The target was exonuclease SbcC from Microbacterium.

Target sequence: MNTTPITVSVATIEGMHLARLVDDFMEVLRDSEQDDPGVARLTPNAYPDDDDASAAFASATRADLLDRRLHDARTVRASLQMFDPDAEVTDADARIPRDVVVRRDHVDAWLRTLTAIRLVIATRLGITDDEPDVGGDGQAVYDWLGYRLELLIEAVDESDADALR

Starting minibinder: MSRRAAYLEVDLYFEYFERAIRYLLKGDGEEDAERFIDRAKEAVEEMIERGESVEEIIAFLDSLLAAFLDARRRR

In silico complex, binder last:
Amino acid sequence: MNTTPITVSVATIEGMHLARLVDDFMEVLRDSEQDDPGVARLTPNAYPDDDDASAAFASATRADLLDRRLHDARTVRASLQMFDPDAEVTDADARIPRDVVVRRDHVDAWLRTLTAIRLVIATRLGITDDEPDVGGDGQAVYDWLGYRLELLIEAVDESDADALR
Amino acid sequence: MSRRAAYLEVDLYFEYFERAIRYLLKGDGEEDAERFIDRAKEAVEEMIERGESVEEIIAFLDSLLAAFLDARRRR
Repeated sequence: MNTTPITVSVATIEGMHLARLVDDFMEVLRDSEQDDPGVARLTPNAYPDDDDASAAFASATRADLLDRRLHDARTVRASLQMFDPDAEVTDADARIPRDVVVRRDHVDAWLRTLTAIRLVIATRLGITDDEPDVGGDGQAVYDWLGYRLELLIEAVDESDADALR
Repeated sequence: MSRRAAYLEVDLYFEYFERAIRYLLKGDGEEDAERFIDRAKEAVEEMIERGESVEEIIAFLDSLLAAFLDARRRR
């Protein structure tokens, strides 16, 4: 079994942005109500109009799922602890690359968290390219997170391929 | 309508989707991964045929991946 950590290089400004996105996402999860469309998309859609006990079960299941997503987000945030999203940095310092080390047993938490953030952004954008962003340029953030996900899985694949040689 | 130019981003994102699914089922579900990927591919082709937007298709793939990751965690 390959246990080598995955190293992902990000510019300092990218790491700061990612840390801020994860912090904002954790706040959404803590303060979420069942009515938030972005949060509802992260939980099973188990509100059929039939009047049985499944509605009560779905509500208890939703709270458990959101709590587990919060745990995942904390795992991701801990890997980003070297970034202070509130720091003032010069343009030169912003470009300095930093290594983010992702443990193998944390990869699933990264995939779940970044994909969940993308779903929240997509819901709040209303599914158009020209909609206002969620915390800046929302479409650009959405696309950038997709790129980060692609790089993460490519790094995992490369590490696994090397282990099999 | 030119599928190549309008939906290039979908093709690229689908490569990520495939790799993520294969990673998640490595060792215990490789045949199921390929079946799931094939079904997702067919759904995407239908969405393209209906003229659904790039964003809708990518969000659909994100939704599938999120549901898959949640089901995996429950085990």

All structures and binding effects described here were predicted from modeled interfaces, and none was measured.

With Glu55Gln, Ile58Val, Ala59Gln and Asp70Asn in helix 3, the binder was predicted to grip the target about as tightly as the starting design. Neither could be placed reliably on the target. The start remained the baseline, the best design so far and the parent of the next variant.

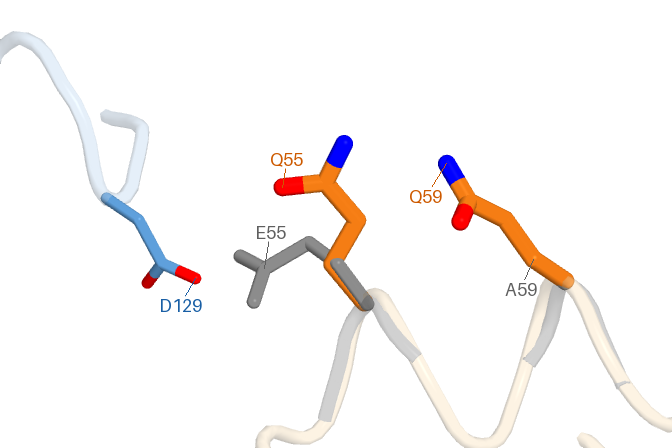
Glu55Gln and Ala59Gln near target Asp129, with the old binder overlaid on the new pose (old side chains gray, new ones orange, target residues blue). Here and below, any dashes link polar atoms that lie close in one sampled model; only those that persist from model to model count as bonds in the text.

For the variant with Tyr13Leu and Tyr23Gln in helix 1 and Glu56Asp and Leu65Phe in helix 3, predicted binding showed a loss relative to the baseline. Its position was too uncertain for contacts to explain why.

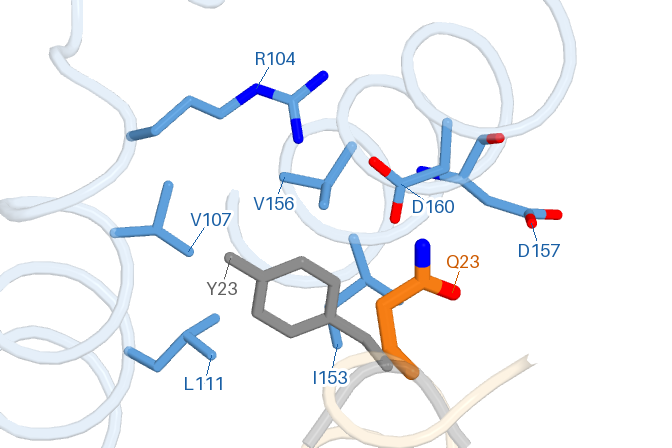
Tyr23Gln with target Val107, Leu111, Ile153 and Val156.

Comparing Leu24Lys (helix 1), Ser53Gly (a loop), Ala59Leu and Leu69Phe (helix 3) with the baseline gave the baseline the advantage in computed binding. Again, no dependable interface emerged.

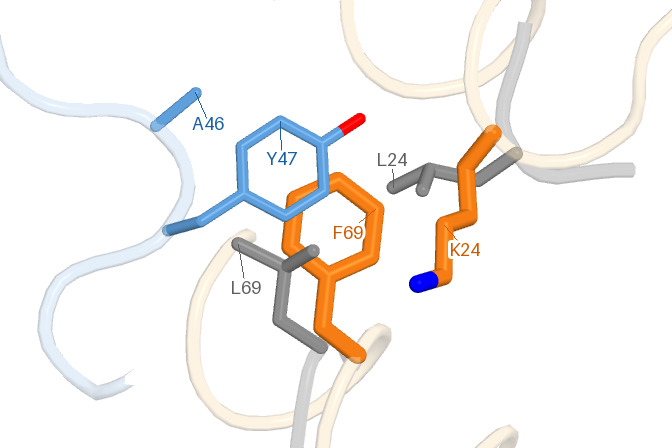
Leu69Phe and Leu24Lys with target Ala46 and Tyr47, the old binder overlaid on the new pose.

For Glu9Thr, which removed a negative charge from helix 1, the predicted strength of binding shrank. The model offered no trustworthy contacts to interpret.

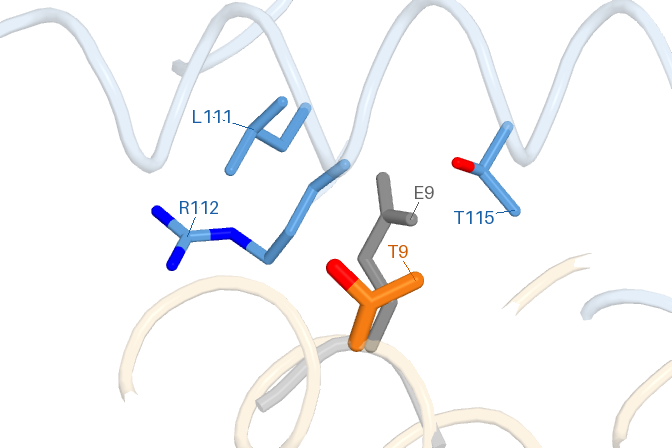
Glu9Thr with target Leu111, Arg112 and Thr115, the old binder overlaid on the new pose.

The sequence containing Tyr16Leu and Arg19Lys, both in helix 1, was predicted to bind more loosely than the baseline. Its placement was unresolved, and neither substitution could be blamed individually.

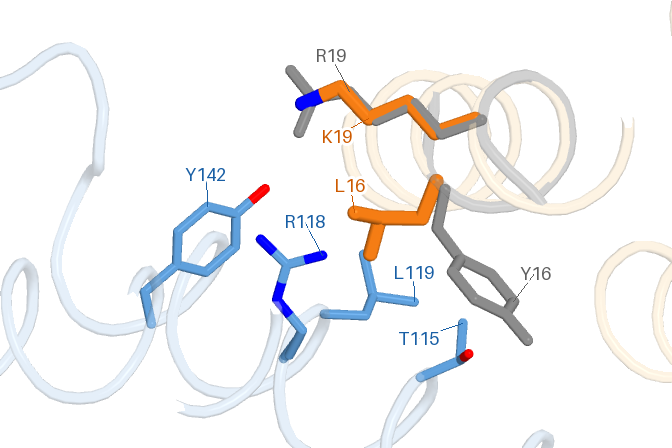
Tyr16Leu and Arg19Lys with target Arg118, Leu119 and Tyr142, the old binder overlaid on the new pose.

Modeling suggested that Arg19Lys paired with Arg39Glu in helix 2 loosened binding. With the docking still uncertain, the cause was unclear.

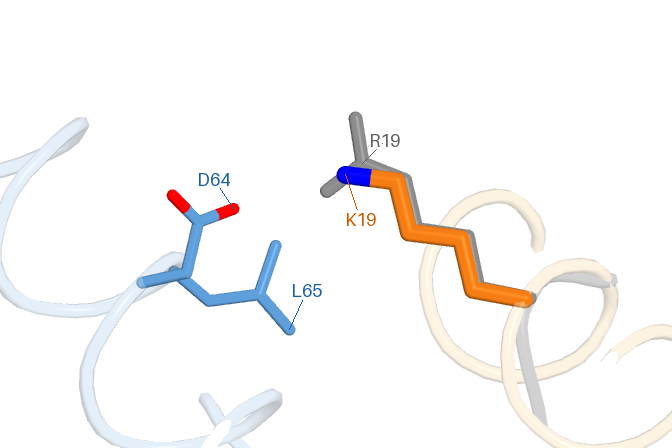
Arg19Lys with target Asp64 and Leu65, the old binder overlaid on the new pose.

Once Leu12Trp was made in helix 1, along with Arg72Thr, Arg73Leu and Arg74Leu at the end of helix 3, the binder was expected to grip about as tightly as the baseline. Adding a large aromatic ring and removing three positive charges still left it without a clear place on the target, and the starting design stayed the baseline.

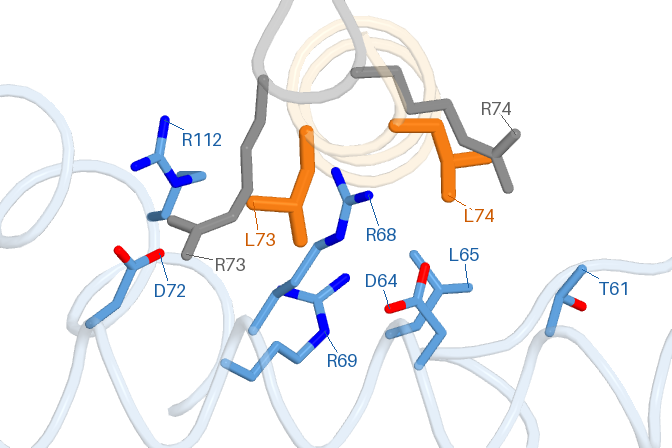
Arg73Leu and Arg74Leu with target Leu65, Arg68, Arg69, Asp72 and Arg112.

For the variant with Asp11Ala, Leu12Lys, Ile58Ser and Ala66Asp, predicted binding showed a large gain over the baseline. A well-defined interface appeared. On helix 3, Asp66 formed a salt bridge with target Arg69 and lay against target Leu119, while Ser58 rested on target Tyr142. On helix 1, Lys12 only grazed target Glu150, and Ala11 made no consistent contact. An acid plausibly suited this arginine-rich part of the target, and a small serine may have fitted better beside the tyrosine ring, but none of these substitutions was tested alone. All four entered the baseline.

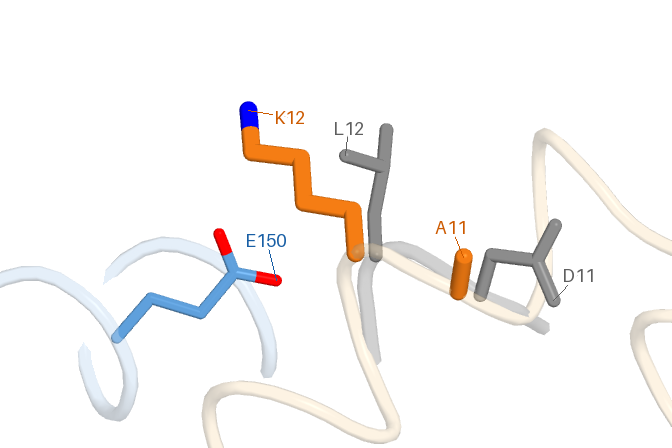
Leu12Lys and Asp11Ala with target Glu150.

Set against this new baseline, Tyr16Leu had the advantage in computed binding. In helix 1, the tyrosine had lain against target Leu149, Glu150 and Ile153, whereas the leucine sat on target Gly146, Leu149 and Glu150. A glycine leaves a shallow hollow on a helix, which a compact nonpolar side chain may have filled more neatly. Elsewhere, binder Tyr13 left target Arg118 and hydrogen-bonded to target Asp143, binder Tyr23 met target Leu111, and binder Lys26 gained a salt bridge with target Asp157. The substitution was carried forward.

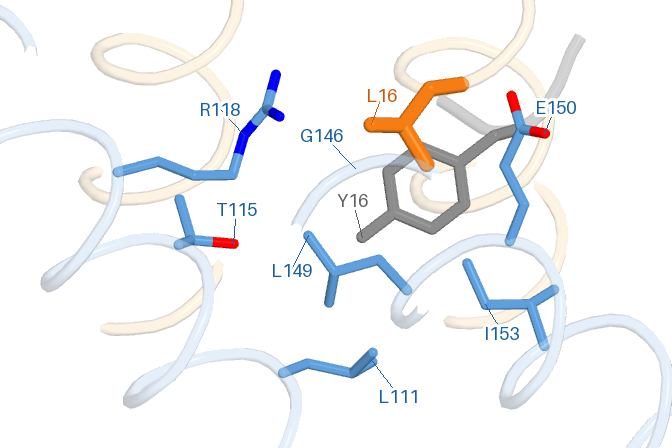
Tyr16Leu with target Gly146, Leu149, Glu150 and Ile153.

For Arg19His, in helix 1, the predicted strength of binding stayed about the same. The arginine had formed a salt bridge with target Glu154. The histidine instead hydrogen-bonded to target Glu150 and Asp157 and leaned on target Glu150, Ile153 and Glu154. These contacts may have made up for the lost charge pair. The baseline kept Arg19.

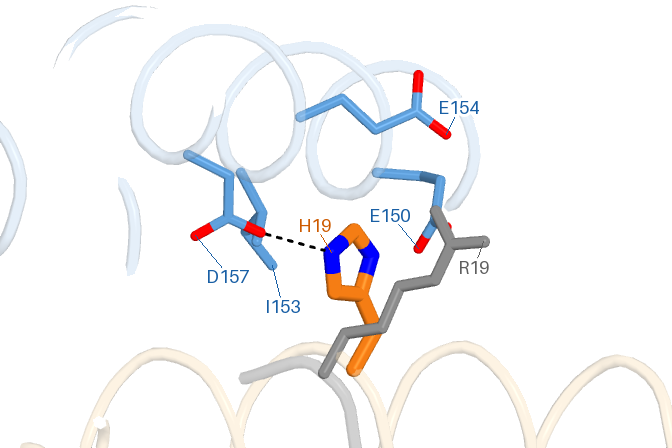
Arg19His with target Glu150, Ile153, Glu154 and Asp157.

The sequence containing Ala59Ile and Arg73Ala, both in helix 3, was predicted to bind more tightly. Ala59 had only brushed the target, while the larger isoleucine settled against target Arg41 and Ala122. Arg73 had formed a salt bridge with target Asp72, but it also sat close to the like charges of target Arg68 and Arg112, and the alanine kept just a contact with Arg112. Binder Ser58 lost a backbone hydrogen bond to target Tyr142. Fuller packing, reduced repulsion or both could explain the gain, and the two substitutions joined the baseline.

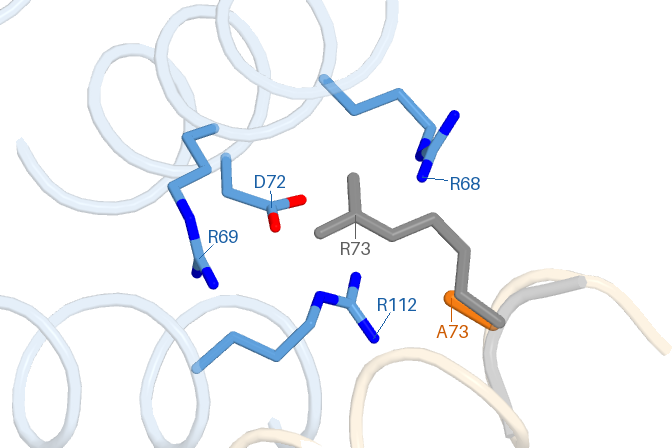
Arg73Ala with target Arg68, Arg69, Asp72 and Arg112.

Modeling suggested that Arg19Val with Asp62Pro greatly loosened binding, and the binder could no longer be placed reliably. Arg19 had paired with target Glu154 and touched target Ile153. Asp62, in helix 3, had formed a salt bridge with target Arg118, hydrogen-bonded to target Tyr142 and lain against target Leu119. Proline cannot make those polar contacts and tends to break helices, so it was the likelier cause, although the valine may have contributed. Neither was kept.

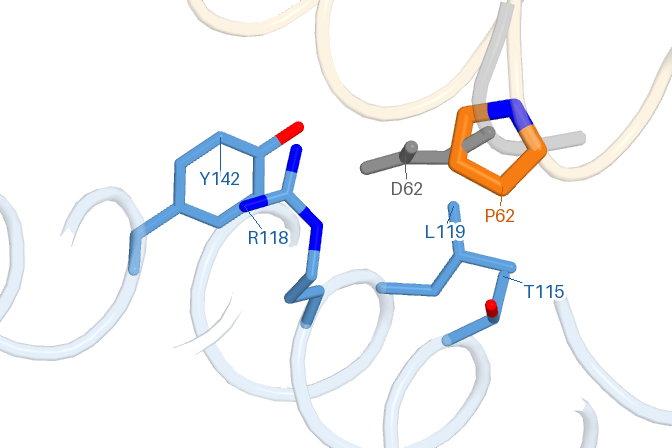
Asp62Pro with target Thr115, Arg118, Leu119 and Tyr142, the variant overlaid on the earlier design's pose.

With Arg19Lys alone, the binder was expected to grip about as tightly as the baseline. The lysine preserved the salt bridge to target Glu154 but lacked the arginine's packing against target Ile153 and Glu154, which apparently mattered little. The baseline was unchanged.

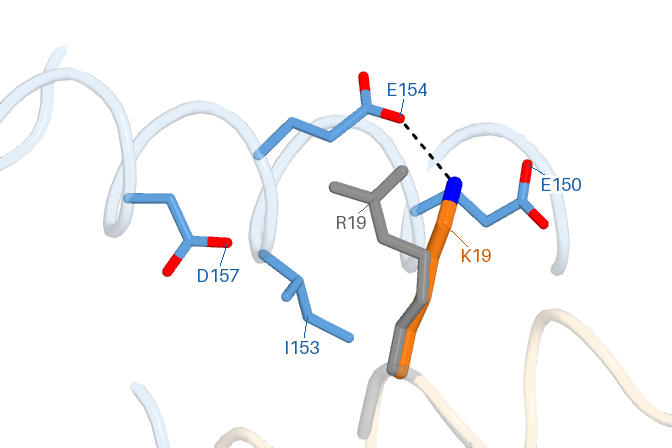
Arg19Lys with target Glu150, Ile153, Glu154 and Asp157.

When binding was computed for Leu16His, the result was a large loss relative to the baseline. Like the leucine, the histidine touched target Gly146, Leu149 and Glu150. It even added a hydrogen bond to Glu150, and binder Arg19 gained a salt bridge to the same residue, so the contacts alone did not explain the drop. Burying a polar ring against the glycine and leucine may have cost more than the new bonds returned. Leu16 stayed.

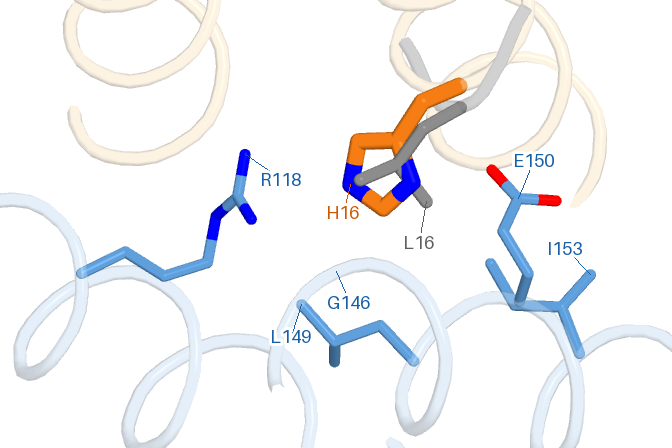
Leu16His with target Gly146, Leu149 and Glu150.

Between the variant with Asp62Met and Leu69Gln and the baseline, predicted binding strongly favored the baseline. Asp62 had engaged target Arg118, Leu119 and Tyr142, and binder Leu69 had rested on target Leu111 and Arg112. Neither replacement held a lasting contact, the binder shifted, and its Ile59 came away from target Arg41. Helix 3 seemed to have lost a charged anchor and a nonpolar one together, though their effects could not be separated. Both substitutions were dropped.

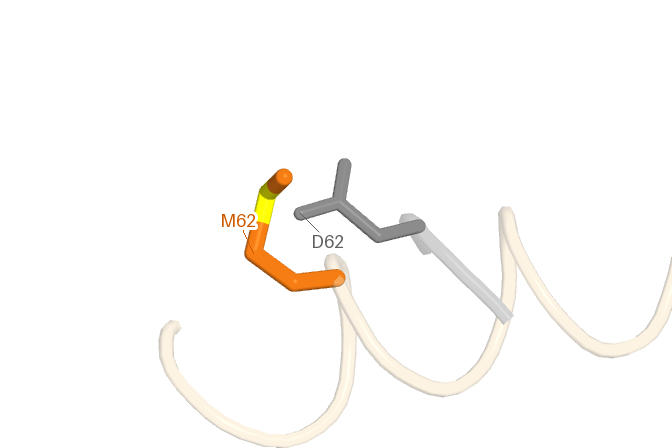
Asp62Met, with the old binder overlaid on the new pose and no target residue near enough to be drawn.

For Leu16Lys, the predicted strength of binding shrank sharply. Of the leucine's contacts with target Gly146, Leu149 and Glu150, the lysine kept only the first, and it brought a positive charge close to target Arg118. Binder Lys12 lost its salt bridge to target Asp143, and binder Tyr13 and Ser58 lost their packing against target Tyr142, although binder Ser63 gained a hydrogen bond to target Arg41. Together with the histidine result, this suggested that the site needed a nonpolar side chain. The leucine was retained.

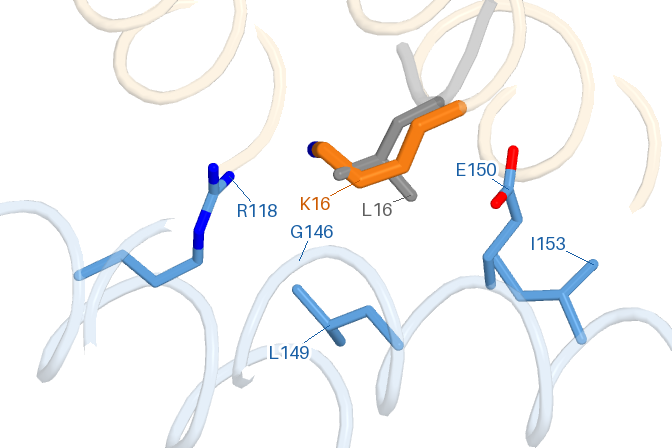
Leu16Lys with target Arg118, Gly146, Leu149 and Glu150.

The sequence containing Glu18Lys in helix 1 and Glu55Ile, Leu65Val and Asp70Gln in helix 3 was predicted to bind more tightly. Glu55 had only skimmed target Leu125 and Gln139, whereas the isoleucine nestled against target Ala122 and Leu125. This nonpolar match was the most plausible source of the gain, but it was not isolated. Position 18 had no stable contact in either form, Val65 touched target Thr115 more lightly than the leucine had, and Gln70 gave up a salt bridge with target Arg68. Binder Tyr23 traded target Val107 for Ile153, and binder Arg19 lost its bridge to target Glu154. All four substitutions entered the baseline.

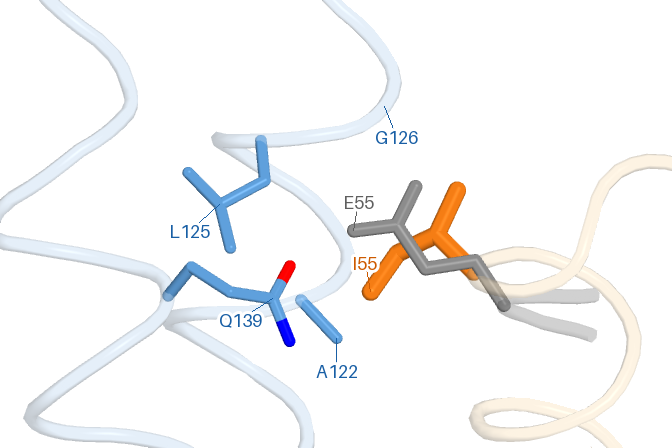
Glu55Ile with target Ala122, Leu125, Gly126 and Gln139.

The modeled complex suggested that Tyr13Asn and Ala20Leu in helix 1, with Ser58Gly and Arg72Lys in helix 3, left binding about the same. Asn13 lost the tyrosine's hydrogen bonds to target Gln139 and Asp143 and its packing against target Tyr142 and Asp143. Gly58 held target Tyr142 only by a backbone hydrogen bond, where the serine had both bonded and packed. In return, Leu20 pressed more fully on target Ile153 than the alanine had, and Lys72 preserved the salt bridge to target Asp108. Binder Arg19 regained target Glu154, and binder Glu9 bonded to target Gln139 while nearing the like charge of target Asp143. Gains and losses may have canceled, and the baseline stood.

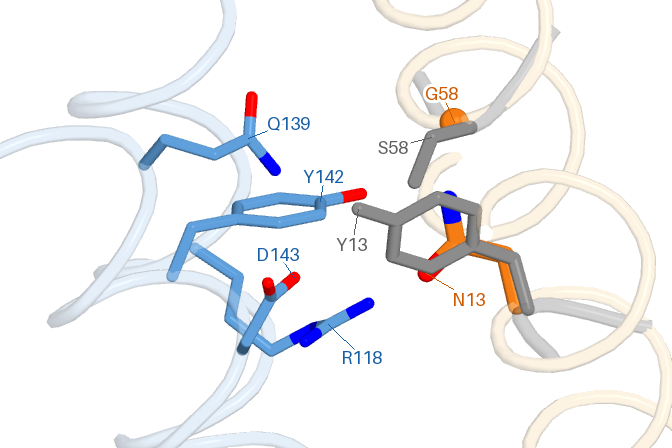
Tyr13Asn and Ser58Gly with target Arg118, Gln139, Tyr142 and Asp143.

Once Lys12Gln, Leu16Met, Ile55Lys and Asp66Glu were made, the binder was expected to grip far more loosely than the baseline. Gln12 lost the salt bridge to target Asp143, and Met16 kept target Leu149 but not Gly146 or Glu150. Lys55 still touched target Ala122 and hydrogen-bonded to target Gln139, but left target Leu125. Glu66 reproduced the aspartate's contacts, making the other three the likelier causes. None was adopted.

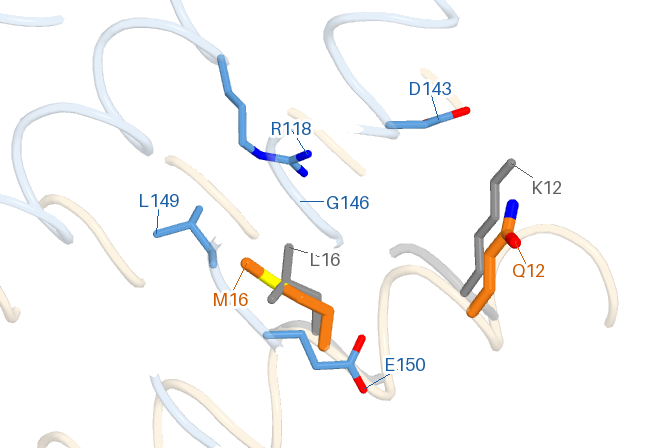
Leu16Met and Lys12Gln with target Asp143, Gly146, Leu149 and Glu150.

The best design was therefore the baseline carrying Asp11Ala, Leu12Lys, Tyr16Leu, Glu18Lys, Glu55Ile, Ile58Ser, Ala59Ile, Leu65Val, Ala66Asp, Asp70Gln and Arg73Ala. It had a confidently modeled interface and was predicted to bind far better than the start.

Final sequence: MSRRAAYLEVAKYFELFKRAIRYLLKGDGEEDAERFIDRAKEAVEEMIERGESVIEISIFLDSLVDAFLQARARR

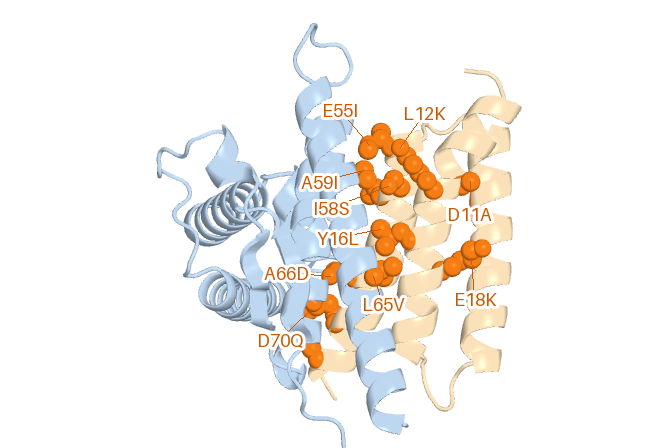
The final complex, with the target pale blue, the binder pale orange and side chains that differ from the start shown as orange spheres.

Overall, the predictions favored a binder that laid helices 1 and 3 across the target's helices. Nonpolar packing came from Leu16 over target Gly146 and Leu149, Tyr23 against target Leu111, Ile153 and Val156, Ile55 and Ile59 around target Ala122, and Leu69 on target Leu111. Binder Tyr13 and Ser58 met target Tyr142, though both could be replaced when other substitutions came with them.

The favored charges complemented the target's. Acids at binder positions 62 and 66 faced target Arg118 and Arg69, while basic side chains faced target Asp143 from position 12, Asp157 and Asp160 from position 26, and Asp108 from position 72. Position 19 accepted arginine, lysine or histidine in the settled interface. The predictions argued most clearly against a polar, charged or bulky aromatic side chain at position 16. From combined substitutions only, they also argued against proline or loss of the acid at 62, a polar residue at 69, a charge at 55, and an arginine at 73 beside the target's own arginines.